# An antibody against a charged surface of general stress protein 14

This site on bacterial general stress protein 14 poses a problem of mixed chemistry. Acidic and basic side chains lie close together, among exposed loop backbone and small nonpolar patches. A binder has to pay for stripping water from these polar groups, and a charge that suits one residue may repel its neighbor.

Target sequence: MVKESDVCLKTLVVVAHPNLQQSRVNKRWVEELRKHSGEVTVHDLYGAYPEKVLDIGREQALLAECERLVLQFPLQWYSTPPLLKQWLDEVFTTAWLFGPGGKAVAGKELLLAVSIGGAEETYEAGGLIGYTISELTRPLQAFANQIGMTMLPHFKFHGANQAADEQIESSAERYVRHILTPELDPRIARQRMLNEMKQKMQATL

Starting antibody Fv: VH: EVQLVESGGGLVQPGGSLRLSCAASGYDVSRYRMHWVRQAPGKGLEWVGYNIDYRLRENYNEKFKGRFTISSDKSKNTAYLQMNSLRAEDTAVYYCSRGRGVRYLSYWGQGTLVTVSS VL: DIQMTQSPSSLSASVGDRVTITCRASQAIGYVLAWYQQKPGKAPKLLIYSASNLETGVPSRFSGSGSGTDFTLTISSLQPEDFATYYCQEGFSQDLTFGQGTKVEIK

This is the structural model for those sequences.
């Protein structure tokens, strides 16, 4: 058992890859995450539910323990893999989110970690796809807004189909550094700066 | 090693105010939720609320909203419970506690007694 | 408001006895339940988290079970140091609620 007495479940990474063991990028990212088991819980969604029948109570328990939720997935047809969509639909029940004792996820942080097969320039104006990743993930932003979660800056890795091994290795280090950064929300950084300015004004009065 | 030490308890008159401190060591107080839990003499445990400094968020048991405020000061690695408009029923031992994550309280201070009496 | 009701409120038992304490939630809370031990004059000590996971350093004679609304703490063979008050606690949302406690006394 890995440090179960000292386990800090601050970050939950829900990995939704239909064939994780065949993925060069997503598999490598999971391997790097597992080096940080004291701060990160890795939840392989497809591995846990081969029959695609979710244990809603267990999923809600994982979510309730985290401060930051990371959705790690390959972009598939400009969206999430289907089991991730099912997870969003079934686990986030109205009774849990808004019922008695409700505020289940309010103020928790949400972050997307997306691998994209195509090059970054194809996901820009004038590119072959012509839509940015931010545009294609707007439904997830709307989801976060509705349930009271704070959307953080995403982690993206383009060119996953053609990436060299050293690019994938570099991405894994950058990924972990990104999701483990404590104050990743620029809105909190701004508010803290304003609070410090207010304290200085009060001290001079 | 994580340690939590409460201080600031004592005797206060009804309607008065008191600020409790929870000095933390072995970790950064701004990175984890700090919970406050109280226990009236001979009674059970009652959750007061928490703050989480790095997200500038607080959450309170509805019973205490408007009277109690939880805060922390990263530079002193200390959390605070400000109690206002105190009543006799607020007499209790007050604990600060940090979870192993969000809600399972694995680290506790020794408690500090607050007595609200004329 | 989730309410947590423990049974019994108190019990007397002898060293070596099997002791069972129950906790009922007013609504389903999945597995989001902890058990604490508290001795007089001391802070509570976490025994069980997530309904059935044993905290490090807690003897294996302690076990937890249940899900949904009904939960059980079992001490398989009561020892002299186990005479204490036991609390369950839910954290299904971001508010925490404790049960009223179960006092385990030496017979």
């Amino acid at each position: 058992m890995v440090k179960e007495s000292d386990v800090c479940l601050k970050t939950l990474v829900v990995v939704a890859h239909p064939n994780l063991q065949q993925s060069r990028v997503n598999k490598r990212w999971v391997e790097e995450l597992r080096k940080h088991s004291g701060e990160v819980t890795v939840h392989d969604l497809y591995g846990a539910y081969p029959e695609k029948v979710l244990d809603i109570g267990r999923e809600q328990a994982l979510l309730a323990e985290c401060e930051r939720l990371v959705l790690q997935f390959p972009l598939q047809w400009y969206s999430t893999p289907p089991l991730l969509k099912q997870w969003l639909d079934e686990v986030f029940t109205t009774a849990w989110l808004f019922g008695p004792g409700g505020k289940a996820v309010a103020g928790k942080e949400l972050l997307l970690a997306v691998s994209i097969g195509g090059a970054e320039e194809t996901y820009e104006a004038g590119g072959l796809i012509g839509y940015t990743i931010s545009e294609l993930t707007r439904p997830l932003q709307a989801f976060a807004n509705q349930i009271g979660m704070t959307m953080l800056p995403h982690f993206k890795f383009h060119g996953a189909n053609q990436a060299a091994d050293e690019q994938i290795e570099s991405s894994a280090e950058r990924y972990v550094r990104h999701i483990l950064t404590p104050e990743l929300d620029p809105r909190i950084a701004r508010q803290r700066m304003l609070n410090e300015m207010k304290q200085k004004m009060q001290a001079t009065l | 090693e994580v340690q939590l030490v409460e201080s600031g308890g004592g005797l206060v008159q009804p309607g008065g105010s008191l600020r409790l401190s929870c000095a933390a060591s072995g970790y950064d107080v701004s990175r984890y939720r700090m919970h406050w839990v109280r226990q009236a003499p001979g009674k059970g445990l009652e959750w007061v609320g928490y703050n989480i400094d790095y997200r500038l968020r607080e959450n309170y048991n509805e019973k205490f909203k408007g009277r109690f405020t939880i805060s922390s000061d990263k530079s002193k690695n200390t959390a605070y419970l400000q109690m206002n408009s105190l009543r006799a029923e607020d007499t209790a031992v007050y604990y600060c506690s940090r979870g192993r994550g969000v809600r399972y309280l694995s680290y506790w201070g020794q408690g500090t007694l607050v007595t609200v009496s004329s | 408001d989730i309410q947590m009701t423990q049974s019994p409120s108190s019990l007397s038992a002898s060293v070596g006895d099997r002791v069972t304490i129950t906790c009922r939630a007013s609504q389903a809370i999945g597995y989001v339940l902890a058990w604490y031990q508290q001795k007089p004059g001391k802070a509570p000590k976490l025994l069980i988290y997530s309904a059935s996971n044993l905290e490090t350093g807690v003897p294996s004679r302690f076990s937890g079970s249940g899900s949904g609304t009904d939960f059980t703490l079992t001490i398989s063979s009561l020892q002299p140091e186990d005479f204490a008050t036991y609390y369950c606690q839910e954290g299904f949302s971001q508010d925490l609620t404790f049960g009223q406690g179960t006092k385990v006394e030496i017979k």

All structures and binding outcomes here come from computation, not measurement. Numbering is sequential along each chain. Antibody residues are labeled heavy-chain or light-chain, and unlabeled residues belong to the target. Each mutant is built on the running best and compared with it.

## Heavy-chain CDR-H1 and light-chain CDR-L3

The first mutant combines heavy-chain R31Y and R33S with light-chain F92V and S93R. Originally, heavy-chain R31 rests on P182, and heavy-chain R33 forms a salt bridge with E67 near the like-charged K108. Light-chain F92 lies against W96, and light-chain S93 hydrogen-bonds to the G101 backbone.

Predicted binding is much weaker. The tyrosine still meets P182 and the new arginine spreads along the G99–G101 loop, but the serine loses E67 and the valine only grazes W96. Giving up a salt bridge and aromatic packing plausibly outweighs the gains.

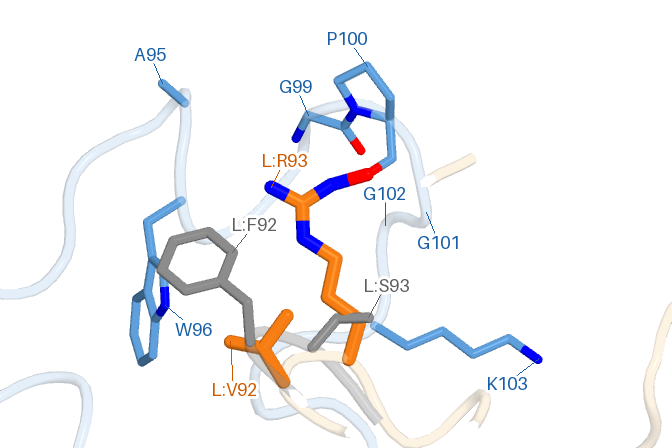
Light-chain S93R and F92V near target W96 and G99–K103, with old side chains gray, new ones orange and target residues blue. The close-ups each come from a single predicted structure, whose polar contacts are dashed; the text counts only contacts that most of the models share.

## CDR-H3 and the light-chain loops

Heavy-chain Y107W enlarges a residue that has no lasting contact with the target. Predicted binding is essentially unchanged, and the starting design stays. The tryptophan finds no partner either, so its extra surface presumably goes unused.

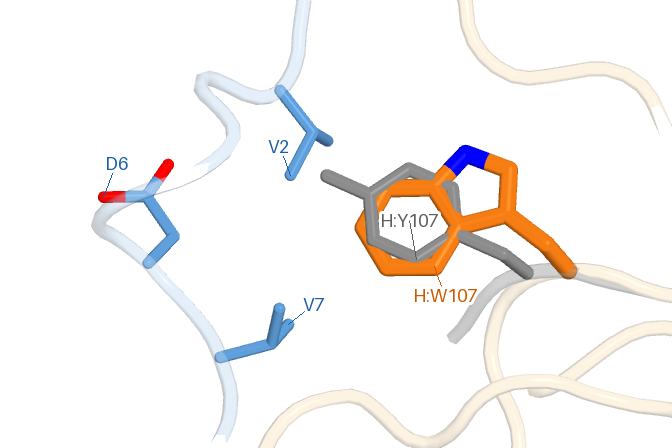
Heavy-chain Y107W with target V2, D6 and V7.

Light-chain V32M replaces a short, branched side chain that touches A61. Predicted binding is stronger, and this mutant becomes the running best. Methionine keeps A61 and also reaches Q60, A64 and W96. Its long, flexible side chain probably fills space that valine leaves open, without burying a polar group.

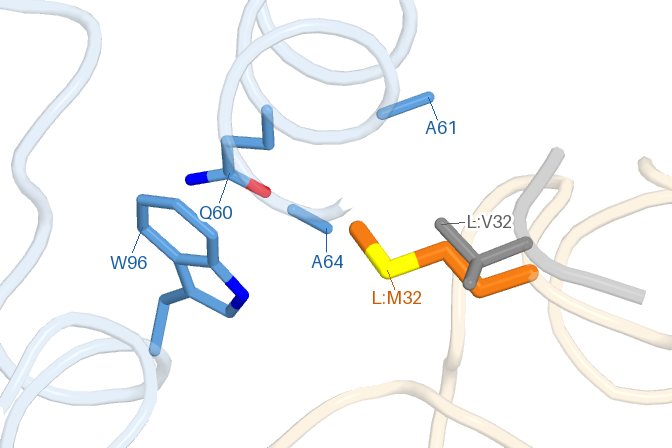
Light-chain V32M with target Q60, A61, A64 and W96.

Light-chain F92Y adds a hydroxyl to the ring lying against W96, at a position whose backbone also hydrogen-bonds to that residue. The substitution is predicted to be tolerated, with no gain, and is not kept. Both interactions survive, and the hydroxyl has no evident partner.

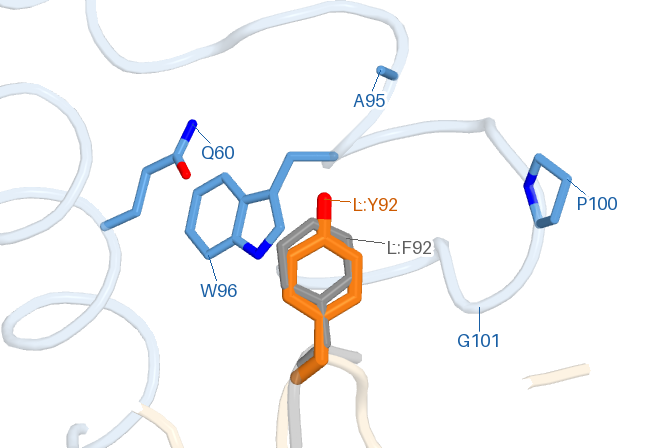
Light-chain F92Y with target Q60, A95, W96, P100 and G101.

## Contacts across both chains

The next mutant carries heavy-chain R31Y, R33Y and L56I with light-chain Q94S. The two arginines meet P182 and E67, respectively, and the leucine lies along I188, Q191 and R192. The glutamine hydrogen-bonds to the backbone of K103 and A106.

The combination is predicted to be severely damaging. The complex cannot be modeled reliably, so there are no new contacts to read. Tyrosine lacks arginine's charge and serine lacks glutamine's reach, but the loss cannot be traced to any one substitution.

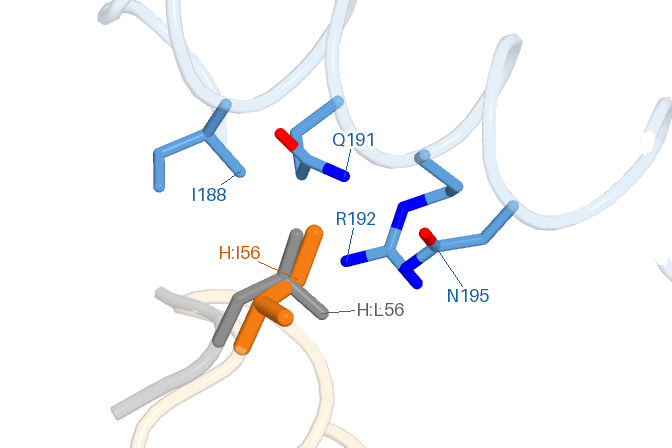
Heavy-chain L56I with target I188, Q191, R192 and N195.

## Around W96 and the acidic pair E65 and E67

Heavy-chain Y104R exchanges a ring resting against E65 for a positive side chain. It is expected to help, and joins light-chain V32M in the running best. The arginine only brushes V7, L9 and E65, so direct contacts do not explain the gain. Longer-range attraction to this acidic region is one possibility.

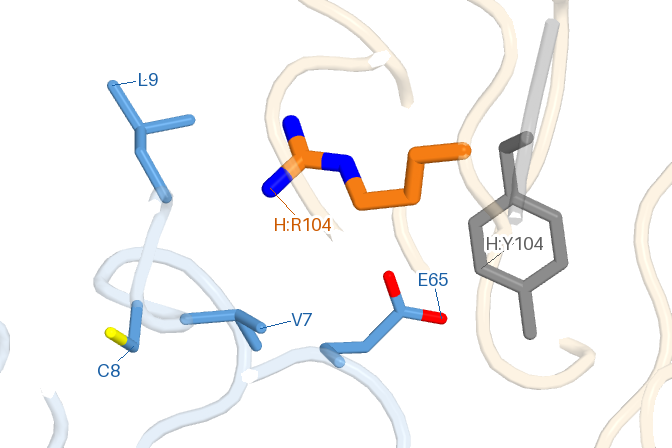
Heavy-chain Y104R with target V7, C8, L9 and E65.

Light-chain F92Y returns on this new background, where the phenylalanine still sits against W96. Predicted binding stays about level, and the running best stands. Tyrosine keeps the existing interactions and adds a hydrogen bond to the W96 backbone. That bond may do little more than replace one with water.

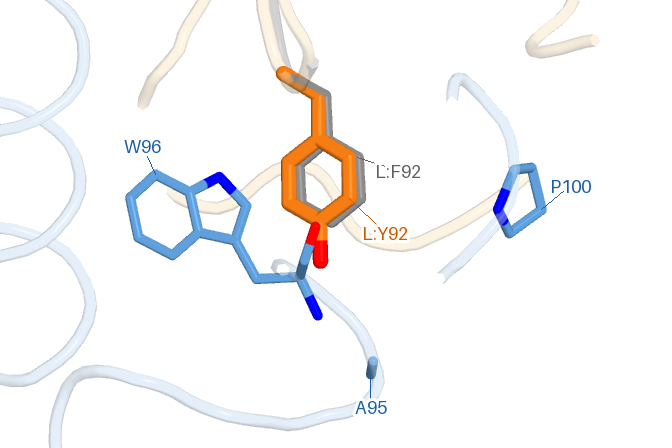
Light-chain F92Y with target A95, W96 and P100.

Heavy-chain V102P alters a residue that covers E65, C66 and E67 and shares a backbone-to-backbone hydrogen bond with E65. This is predicted to be tolerated without benefit, so valine stays. Proline, which has no amide hydrogen, loses the bond but covers the same stretch. Its rigidity, or a new hydrogen bond from light-chain S50 to E65, may compensate.

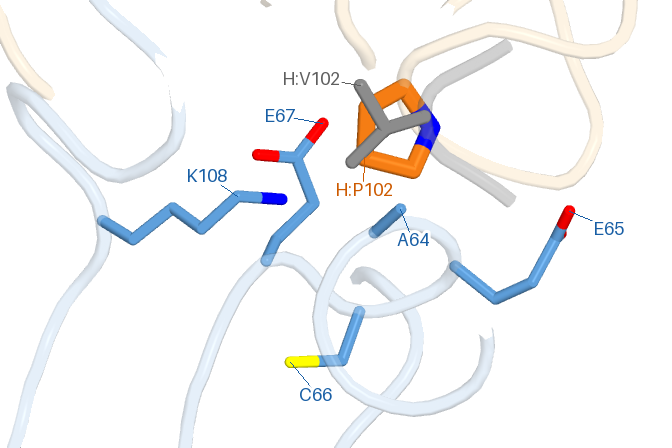
Heavy-chain V102P with target A64–E67 and K108.

## CDR-H1 and the neighboring loops

Heavy-chain R31K, Y32H and D53Q come together with light-chain M32T. In the running best, heavy-chain R31 touches P182 and bonds to K10 through its backbone, while heavy-chain Y32 has no persistent partner. Heavy-chain D53 forms a salt bridge with R192, and light-chain M32 contacts Q60 and W96.

Predicted binding falls sharply. Lysine keeps only P182, and histidine picks up V7 and C8. Glutamine retains a backbone hydrogen bond to R192 but cannot form the salt bridge, and threonine merely skims A61 and A64. The lost charge pair and lost methionine packing are both likely contributors.

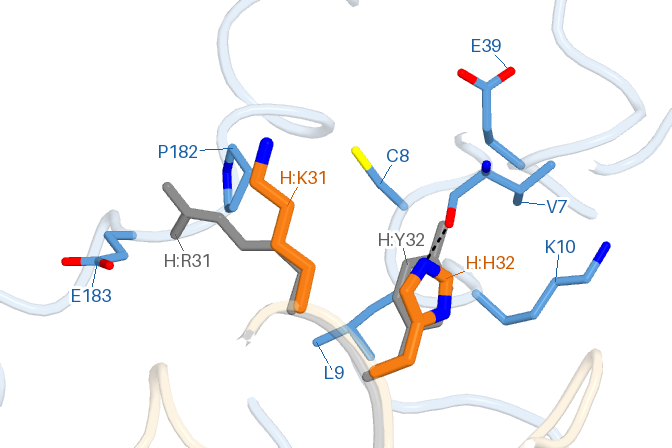
Heavy-chain R31K and Y32H with target V7–K10, E39, P182 and E183.

Another mutant combines heavy-chain R33Y, G101T, V102P and R103N. The first arginine pairs with E67 and the second with E65. The glycine scarcely meets L9 and E65, while the valine covers E65–E67.

This set is expected to hurt, and is dropped. Tyrosine hydrogen-bonds to E67 and threonine touches E65, but proline and asparagine make only glancing contact. Since proline alone is tolerated, removing the positive charges facing the glutamates is the more likely cause, though it is not tested separately.

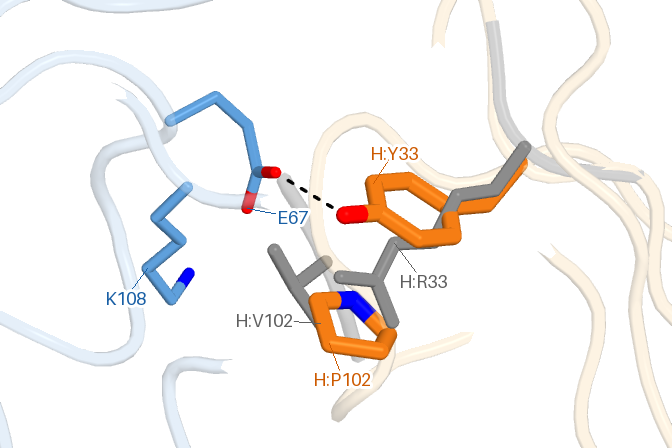
Heavy-chain V102P and R33Y near target E67 and K108, with the old binder laid onto the new pose.

## CDR-H2 and the light-chain contacts

Heavy-chain D53E and R55K are next combined with light-chain S52D and F92Y. The aspartate pairs with R192, and the arginine pairs with E67 while contacting G107 and E109. The serine lies at the fringe of R58, and the phenylalanine rests on W96.

The combination is predicted to be advantageous, and all four substitutions enter the running best. Glutamate and lysine preserve their predecessors' charges and contacts. Light-chain D52 adds a salt bridge with R58, light-chain Y92 hydrogen-bonds to the A95 backbone, and heavy-chain Y54 gains a hydrogen bond to E109. The new salt bridge is an appealing explanation, but no mutant isolates it.

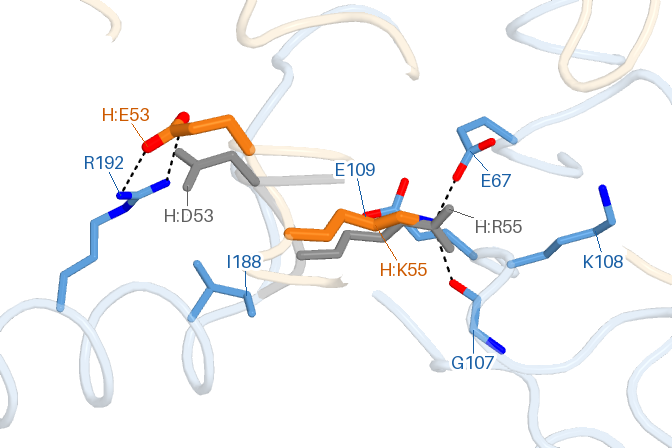
Heavy-chain R55K and D53E with target E67, G107–E109, I188 and R192.

Heavy-chain L56F puts a ring where leucine lies along I188, Q191 and R192. Predicted binding hardly moves, and leucine is retained. Phenylalanine touches the same residues, while neighboring hydrogen bonds to R192 and E109 disappear. This patch seems to accept either nonpolar side chain without rewarding extra size.

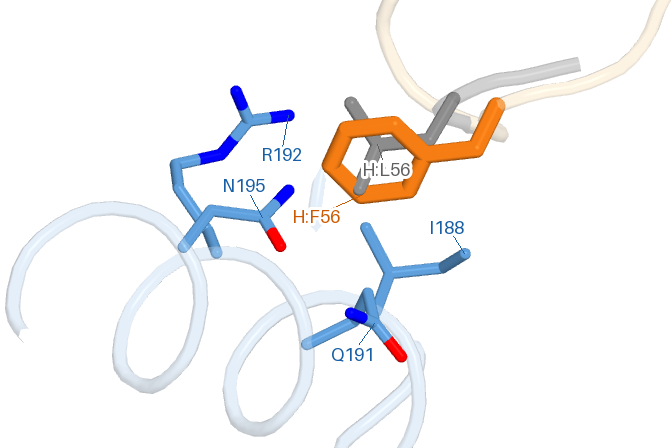
Heavy-chain L56F with target I188, Q191, R192 and N195.

## CDR-H1, CDR-H2 and the light-chain loops

Heavy-chain R31P and I52Y accompany light-chain T56P and Y92T. Heavy-chain R31 now pairs with E39 as well as touching P182, and heavy-chain I52 contacts E67. Light-chain T56 is only just within reach of S5, and light-chain Y92 engages A95 and W96.

Together they are expected to hurt badly. Neither proline holds a target contact, although the new tyrosine still meets E67. Threonine gives up the hydrogen bonds and most of the packing around W96. As with light-chain F92V, a small side chain may be unable to replace the ring, but the lost E39 salt bridge could matter too.

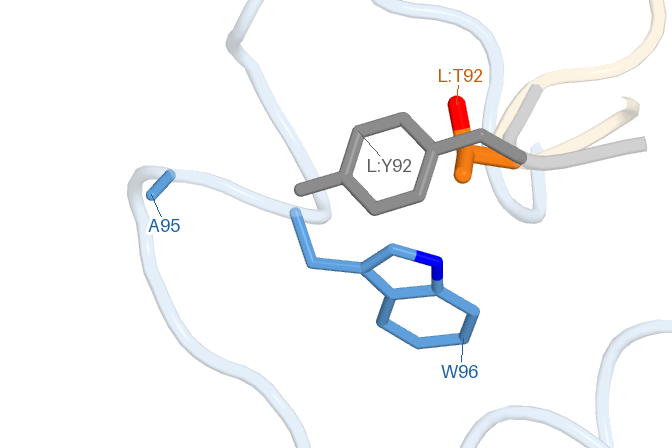
Light-chain Y92T with target A95 and W96.

## CDR-L1 beside G57 and R58

Light-chain Y31W enlarges the ring that lies against G57 and R58. Predicted binding is far weaker. Tryptophan touches the same residues, while across the interface heavy-chain Y32 loses K10 and heavy-chain Y54 loses E109. The local contacts do not explain the drop, but the bulkier ring may disturb how the whole antibody sits.

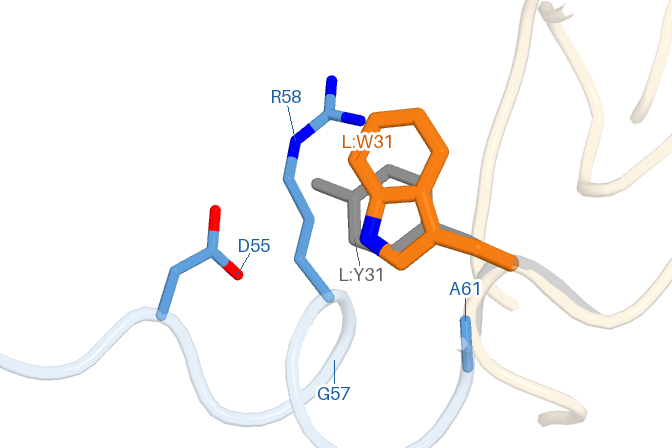
Light-chain Y31W with target D55, G57, R58 and A61.

Light-chain Y31L places an aliphatic side chain at the same contact with G57 and R58. It is predicted to be tolerated but no better, so tyrosine remains. Leucine maintains both contacts, which suggests that moderate size matters more here than aromaticity or a hydroxyl.

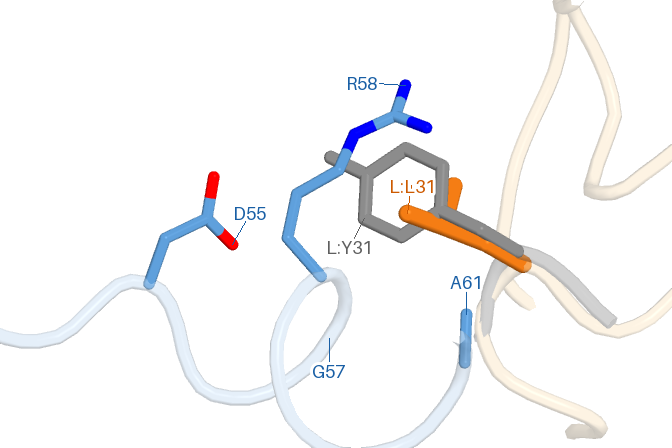
Light-chain Y31L with target D55, G57, R58 and A61.

## The heavy-chain face toward R192 and P182

Heavy-chain E53R, Y54T and R100Y are joined by light-chain D95R. The glutamate pairs with R192, and the tyrosine contacts K10, E109 and P182. The arginine hydrogen-bonds to the backbone of S5 and L9, while the aspartate has no stable partner.

Predicted binding is much weaker, and the antibody shifts on the target. Heavy-chain R53 and T54 lose contact, heavy-chain Y100 meets K10, and light-chain R95 meets G101. Reversing the charge opposite R192 probably turns attraction into repulsion, with the loss of the neighboring ring a possible further cost.

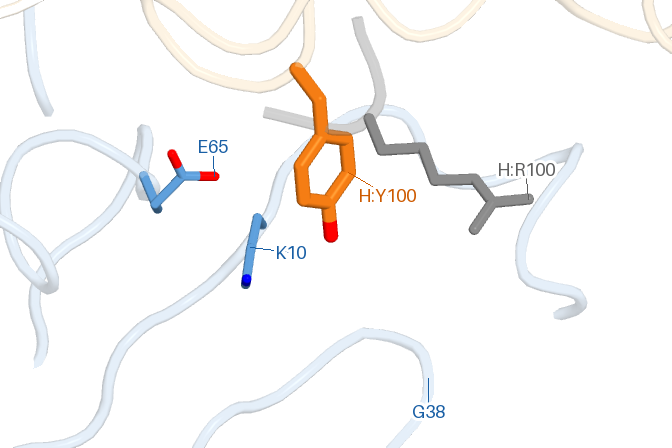
Heavy-chain R100Y near target K10, G38 and E65, with the old binder laid onto the new pose.

Heavy-chain R31K, I52Y and L56K are combined with light-chain Q27R. The original residues contact, in order, E39 and P182, E67, the I188 patch, and P100.

This mutant is predicted to be highly damaging, and the binding position moves. Heavy-chain Y52 and light-chain R27 keep their partners, but heavy-chain K31 loses the E39 salt bridge and heavy-chain K56 leaves its patch. Heavy-chain E53 also parts from R192. A lysine facing nonpolar I188 and positive R192 is a plausible culprit, though not an isolated one.

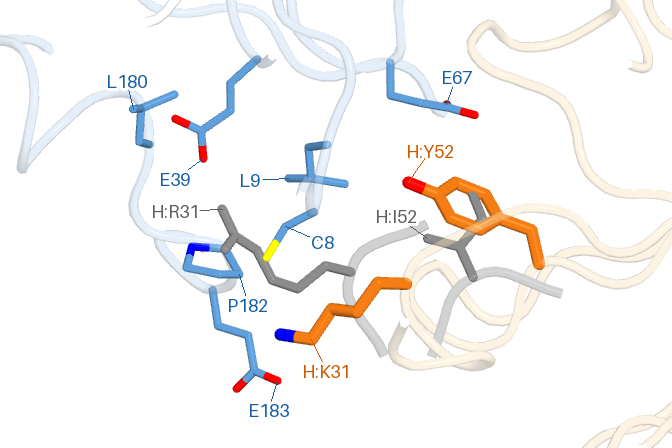
Heavy-chain R31K and I52Y with target C8, L9, E39, E67, L180, P182 and E183.

## What this target wants

The best design carries heavy-chain D53E, R55K and Y104R with light-chain V32M, S52D and F92Y. Its predicted binding is far stronger than that of the start, and its interface is modeled with confidence.

Final design: VH: EVQLVESGGGLVQPGGSLRLSCAASGYDVSRYRMHWVRQAPGKGLEWVGYNIEYKLRENYNEKFKGRFTISSDKSKNTAYLQMNSLRAEDTAVYYCSRGRGVRRLSYWGQGTLVTVSS VL: DIQMTQSPSSLSASVGDRVTITCRASQAIGYMLAWYQQKPGKAPKLLIYSADNLETGVPSRFSGSGSGTDFTLTISSLQPEDFATYYCQEGYSQDLTFGQGTKVEIK

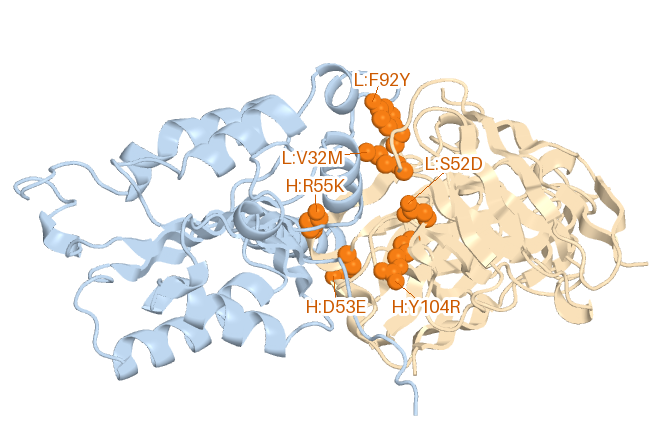
The final complex, with the target pale blue, the binder pale orange and side chains that differ from the start as orange spheres.

The predictions favor charges matched to each part of the site. Heavy-chain R33 and K55 face E67, heavy-chain R103 faces E65, and heavy-chain R31 reaches E39. Arginine is also preferred to tyrosine at nearby heavy-chain position 104. Acidic residues at heavy-chain 53 and light-chain 52 complement R192 and R58.

Among these charges, the predictions favor well-fitted packing: methionine at light-chain 32, phenylalanine or tyrosine at light-chain 92, tyrosine or leucine at light-chain 31, and leucine or phenylalanine at heavy-chain 56. The best design also keeps heavy-chain Y54 against K10, E109 and P182, and uses heavy-chain R57 and R100 and light-chain Q94 to hydrogen-bond to the target's backbone.

The clearest substitution to avoid is tryptophan at light-chain 31. The predictions also disfavor removing or reversing paired charges, shrinking the side chains around W96, and putting lysine against the I188 patch, although that evidence comes from mutants with several substitutions at once.